# Tuning an antibody against a bacterial Mor domain protein

Target, a Mor transcription activator domain-containing protein: MGYKQANKIFPVDLLNEIQNYVDGQYVYIPRKDGNQKMWGEVNRSKEIISKRNIEIFKKYNNGISVKELASMYYLSPKTIYKVIKKIKSSL

Starting antibody Fv: VH: QVQLVQSGAEVKKPGSSVKVSCKASGGSIYKRVISWVRQAPGQGLEWMGGIILFVGEINYAQKFQGRVTITADESTSTAYMELSSLRSEDTAVYYCARLFYYDTDDPDYYPFAIDIWGQGTTVTVSS VL: QSALTQPASVSASPGQSITISCTGTSSDVGRLDGVSWYQQHPGKAPKLLIFDVSKRASGVSHRFSGSKSGNTASLTISGLQAEDEADYYCASNLNVIITVFGTGTKVTVL

The site is a mostly helical surface in the target's C-terminal half, though the starting antibody has no reliable pose there. All structures and outcomes here are computed, not measured.

Antibody residues carry HC (heavy chain) or LC (light chain) and are numbered sequentially along each chain; unprefixed residues are the target's. Each trial mutates the baseline, the best design so far.

## Trial 1

Q: HC V55I + HC P111Y + LC V96P makes a better binder than the baseline. Agree or disagree?

A: Disagree; it is predicted to bind worse. The mutations enlarge side chains in CDR-H2 and CDR-H3 and put a rigid proline in CDR-L3. Neither design docks convincingly, so contacts cannot explain the drop.

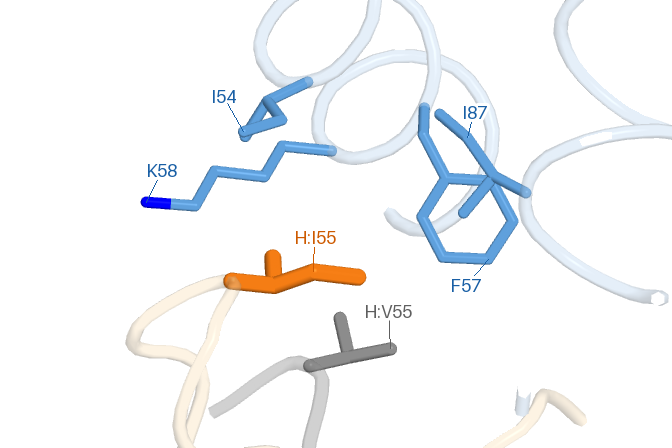
HC V55I near Ile54, Phe57, Lys58 and Ile87, with the old side chain gray, the new one orange and target residues blue. In every panel, a dashed line is a polar contact in that particular model; a bond that most other predictions lack is treated as absent in the text.

## Trial 2

Q: How does HC Y102F + HC P107E affect the bound state?

A: It is predicted to be destabilised. CDR-H3 loses a hydroxyl and trades a backbone-constraining proline for a flexible acid. The pose remains uncertain.

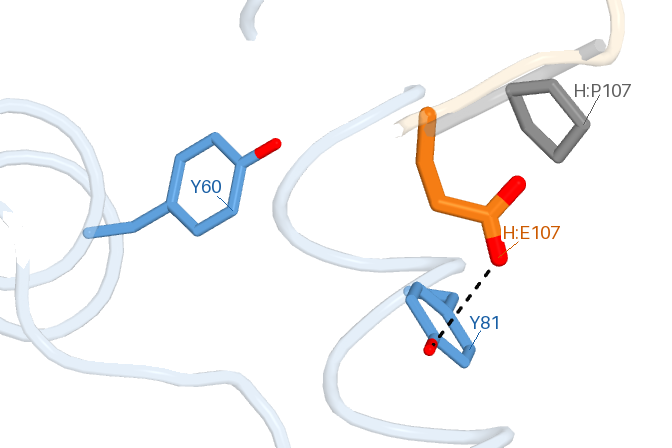
HC P107E with Tyr60 and Tyr81.

## Trial 3

Q: What does HC P111Y + HC F112R do to affinity?

A: It lowers predicted affinity. CDR-H3 gains an aromatic ring at one position and swaps its neighbour's ring for a positive charge, without finding a dependable pose.

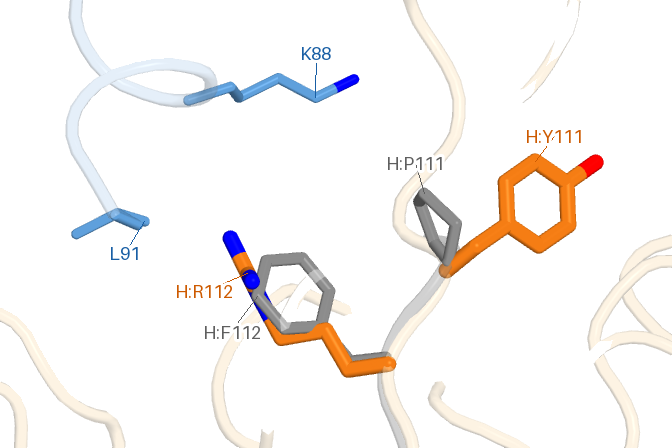
HC P111Y + HC F112R near Lys88 and Leu91, with the old binder laid onto the new pose.

## Trial 4

Q: HC F54D + HC Y110W improves on the baseline. Agree or disagree?

A: Disagree; modelled binding is weaker. An acid replaces a hydrophobic ring in CDR-H2, and a CDR-H3 aromatic grows. There are no trustworthy contacts to show which matters.

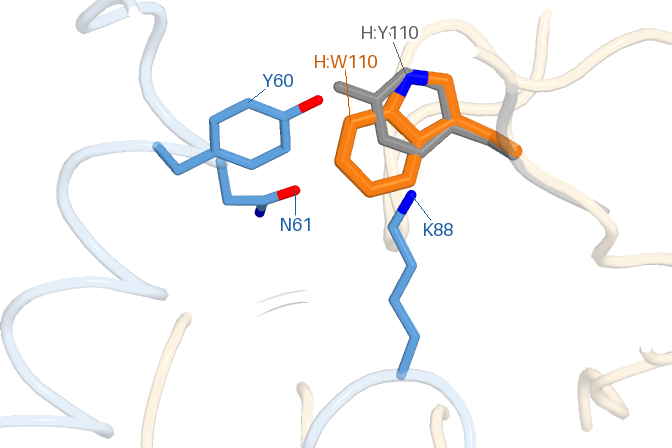
HC Y110W near Tyr60, Asn61 and Lys88, with the old binder overlaid on the new pose.

## Trial 5

Q: What is the impact of HC D108F + HC F112E + LC I97D on the bound state?

A: The modelled complex is less stable. An acid and a ring effectively trade places in CDR-H3, while CDR-L3 gains a negative charge. Docking stays unresolved.

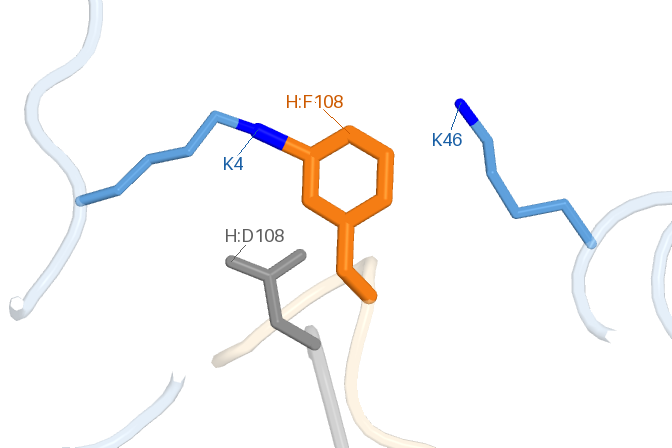
HC D108F near Lys4 and Lys46, with the old binder laid onto the new pose.

## Trial 6

Q: How does affinity respond to HC K31D + HC D108L?

A: It is expected to fall. A CDR-H1 charge is reversed and a CDR-H3 acid becomes hydrophobic, but no clear interface emerges to explain the result.

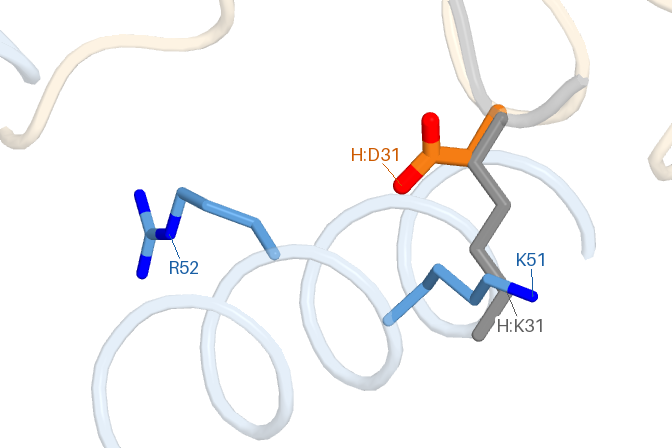
HC K31D near Lys51 and Arg52, with the old binder overlaid on the new pose.

## Trial 7

Q: HC V55P + HC F112E binds better than the baseline. True or false?

A: False; it is predicted to bind worse. Proline restricts the CDR-H2 backbone, and glutamate replaces a hydrophobic ring in CDR-H3. Placement on the target is still unreliable.

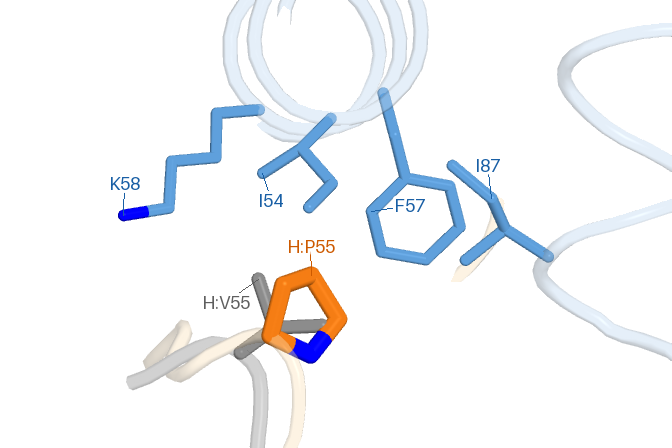
HC V55P near Ile54, Phe57, Lys58 and Ile87, with the old binder laid onto the new pose.

## Trial 8

Q: What happens to the bound state with HC Y101H + LC N95S?

A: It is computed to be destabilised. Both side chains, in CDR-H3 and CDR-L3, shrink while remaining able to hydrogen-bond. Without a credible pose, the cause is unclear.

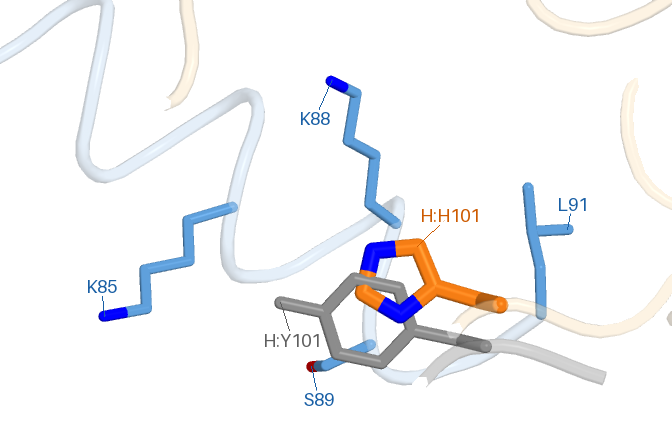
HC Y101H with Lys85, Lys88, Ser89 and Leu91.

## Trial 9

Q: What does HC F54R + HC F112I do to affinity?

A: Predicted affinity drops. One ring gives way to a positive charge in CDR-H2, another to a branched aliphatic group in CDR-H3. Again, the pose is too uncertain to interpret.

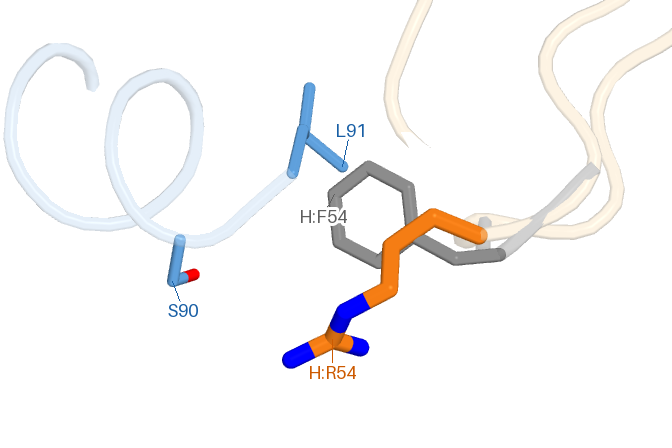
HC F54R near Ser90 and Leu91, with the old binder overlaid on the new pose.

## Trial 10

Q: HC F54V + HC D108E + LC I97T is a better binder than the baseline. Agree or disagree?

A: Agree; it is predicted to bind better and becomes the baseline. A defined pose appears. HC Val54 packs against Ile49, HC Glu108 grazes Val66, and LC Thr97 hydrogen-bonds to Asn61. A compact hydrophobe may fit CDR-H2 better than a ring, and threonine offers a hydroxyl that isoleucine lacks, but no mutation can be credited alone.

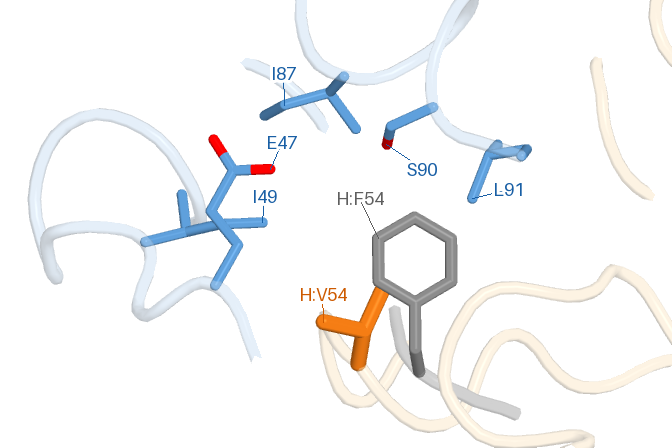
HC F54V with Glu47, Ile49, Ile87, Ser90 and Leu91.

## Trial 11

Q: How would you characterise the impact of HC R32L + HC Y101N on the bound state?

A: It is predicted to be stabilised, and both mutations carry forward. HC Tyr101 lies against Lys88 and Ser89, whereas HC Asn101 hydrogen-bonds to the Lys88 backbone, which its short amide plausibly suits. HC Arg32 brushes Ser90 and Leu91; HC Leu32 makes no lasting contact. The gain comes despite losing HC Glu74's packing on Lys46 and LC Thr97's bond to Asn61.

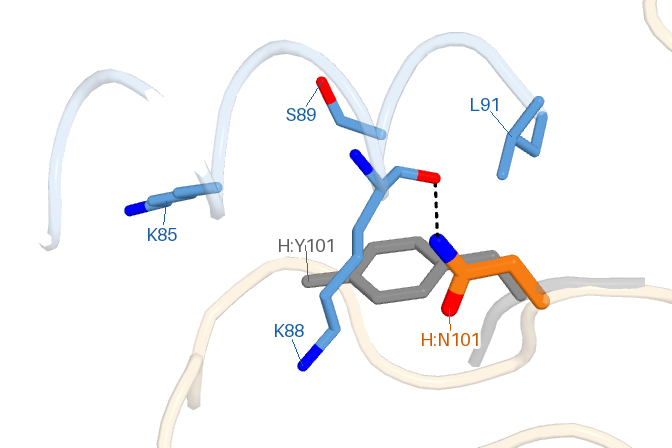
HC Y101N with Lys85, Lys88, Ser89 and Leu91.

## Trial 12

Q: What does HC Y30F + HC V54S do to affinity?

A: It lowers predicted affinity sharply. HC Tyr30's light touch on Lys46 and Glu47 disappears. HC Val54 skims Ile49, Ile54 and Leu91, but serine reaches only Leu91. CDR-H2 also loses HC Val55's packing on Ile54, HC Glu57's packing on Lys58 and HC Asn59's bond to Asn62. A polar residue beside this hydrophobic patch may unseat the loop, though the CDR-H1 mutation could contribute.

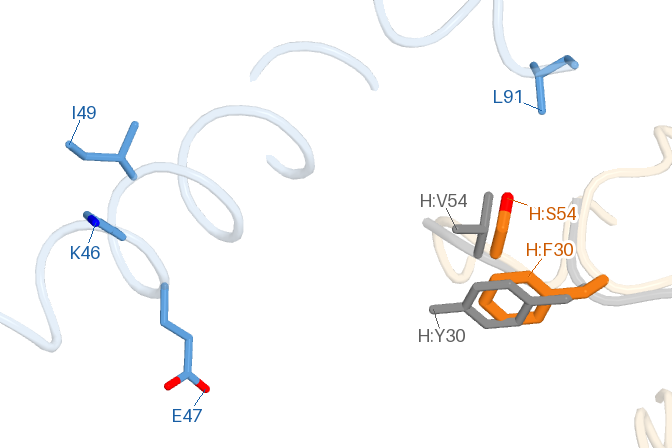
HC Y30F + HC V54S with Lys46, Glu47, Ile49 and Leu91.

## Trial 13

Q: HC N59A + LC T97S beats the baseline. Agree or disagree?

A: Disagree; predicted binding is far worse. Alanine cannot keep HC Asn59's hydrogen bond to Asn62. LC Ser97 bonds to Asn61, which threonine only grazes, but the pose shifts: HC Ile52 stops packing on Phe57, and HC Glu57 on Lys58. This suggests that the asparagine pairing helps position CDR-H2.

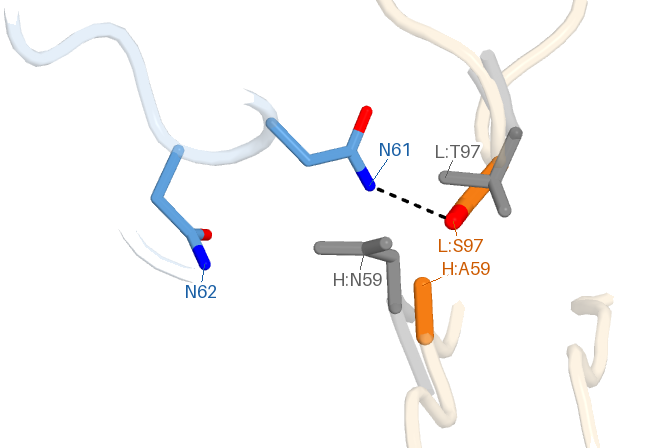
HC N59A + LC T97S with Asn61 and Asn62.

## Trial 14

Q: How does HC V54N + HC E108D + HC Y109H affect the bound state?

A: It is strongly destabilised in the prediction, and no reliable pose remains. In the baseline, HC Val54 borders the hydrophobic patch, HC Glu108 hydrogen-bonds to Tyr81, and the HC Tyr109 backbone bonds to Lys88. Added polarity in CDR-H2 or a shorter acid in CDR-H3 could be responsible, but the effects cannot be separated.

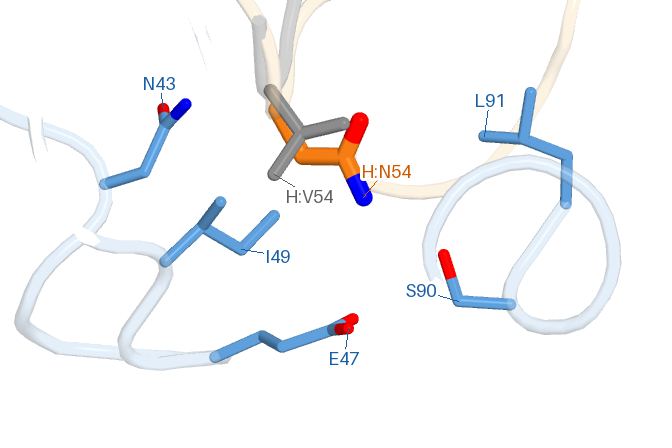
HC V54N with Asn43, Glu47, Ile49, Ser90 and Leu91.

## Trial 15

Q: What does HC L32R + HC E108D do to affinity?

A: These two reversions lower predicted affinity. Unlike leucine, HC Arg32 brushes Ser90 and Leu91. HC Asp108 bonds to Tyr60 instead of glutamate's partner, Tyr81, perhaps because it is one methylene shorter. LC Val96 gains packing on Lys88 and LC Thr97 regains its bond to Asn61, so added contacts need not mean a better design.

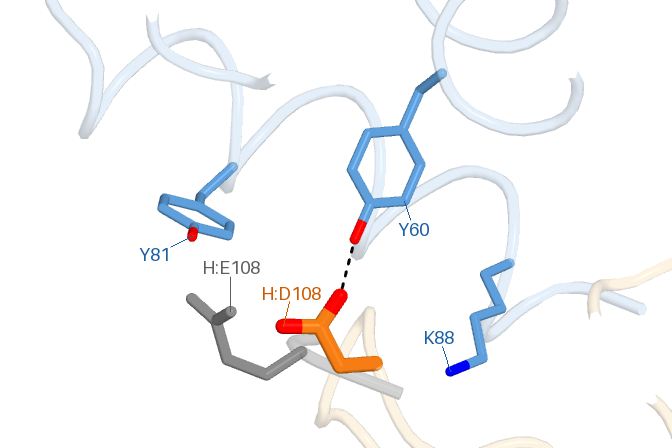
HC E108D with Tyr60, Tyr81 and Lys88.

## Trial 16

Q: HC Y30W + HC K31H makes a better binder. Agree or disagree?

A: Disagree; modelled binding is much worse, and the pose becomes unreliable. In the baseline, HC Tyr30 grazes Lys46 and Glu47, while HC Lys31 forms a salt bridge with Glu47. Histidine, shorter and mostly neutral, is probably a poor substitute, and tryptophan may also crowd CDR-H1.

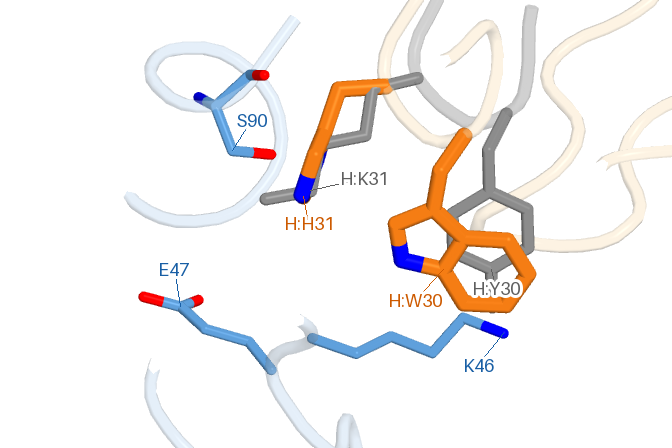
HC Y30W + HC K31H with Lys46, Glu47 and Ser90.

## Trial 17

Q: What is the impact of HC Y109G + HC Y110F on the bound state?

A: It is predicted to be stabilised, and both mutations are kept. HC Gly109 preserves the backbone bond to Lys88, which needs no tyrosine ring. HC Phe110 packs on Tyr60 just as tyrosine does. The backbone bond to Tyr60 passes from HC Pro107 to HC Glu108, and LC Val96 gains packing on Lys88. Glycine's flexibility may let CDR-H3 settle, though neither mutation is tested alone.

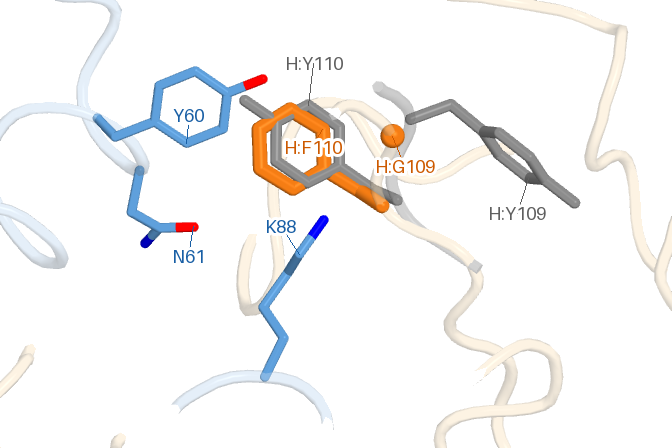
HC Y109G + HC Y110F with Tyr60, Asn61 and Lys88.

## What this target wants

The best design comes from trial 17. It has a confidently modelled interface and is predicted to bind far better than the start. It carries HC R32L + HC F54V + HC Y101N + HC D108E + HC Y109G + HC Y110F + LC I97T.

Final antibody: VH: QVQLVQSGAEVKKPGSSVKVSCKASGGSIYKLVISWVRQAPGQGLEWMGGIILVVGEINYAQKFQGRVTITADESTSTAYMELSSLRSEDTAVYYCARLFNYDTDDPEGFPFAIDIWGQGTTVTVSS VL: QSALTQPASVSASPGQSITISCTGTSSDVGRLDGVSWYQQHPGKAPKLLIFDVSKRASGVSHRFSGSKSGNTASLTISGLQAEDEADYYCASNLNVTITVFGTGTKVTVL

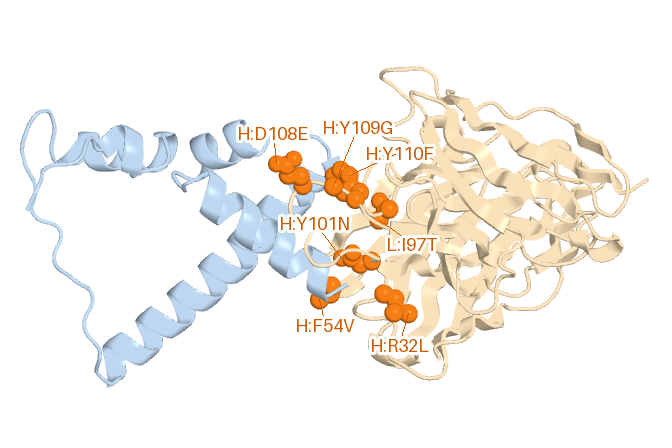
The final complex, with the target pale blue, the binder pale orange and side chains that differ from the start as orange spheres.

The predictions favor hydrophobic cover over Ile54, Phe57 and Leu91. HC Val55 packs on Ile54 and Phe57, HC Ile52 on Phe57 and Leu91, and HC Val33 and HC Phe112 on Leu91. LC Val96 meets Phe57, Asn61 and Lys88. Nearby, valine is the preferred residue tried at HC 54.

Asn61 and Asn62 take hydrogen-bonding partners: HC Glu57 reaches both, HC Asn59 pairs with Asn62, and LC Asn95 bonds to the Asn61 backbone.

Around Lys88, the favored arrangement is a small amide at HC 101, bonding to the target backbone, plus backbone bonds from HC Asp106, HC Pro107 and HC Gly109. A long acid at HC 108 reaches Tyr81, an aromatic at HC 110 covers Tyr60, and HC Asp105 forms a salt bridge with Lys85.

The predictions disfavor polar or charged residues at HC 54, shortening HC Glu108, removing the HC Asn59 amide, and replacing HC Tyr30, HC Lys31 or HC Phe112. Each warning comes from combined mutations, so it describes a tendency rather than an isolated effect.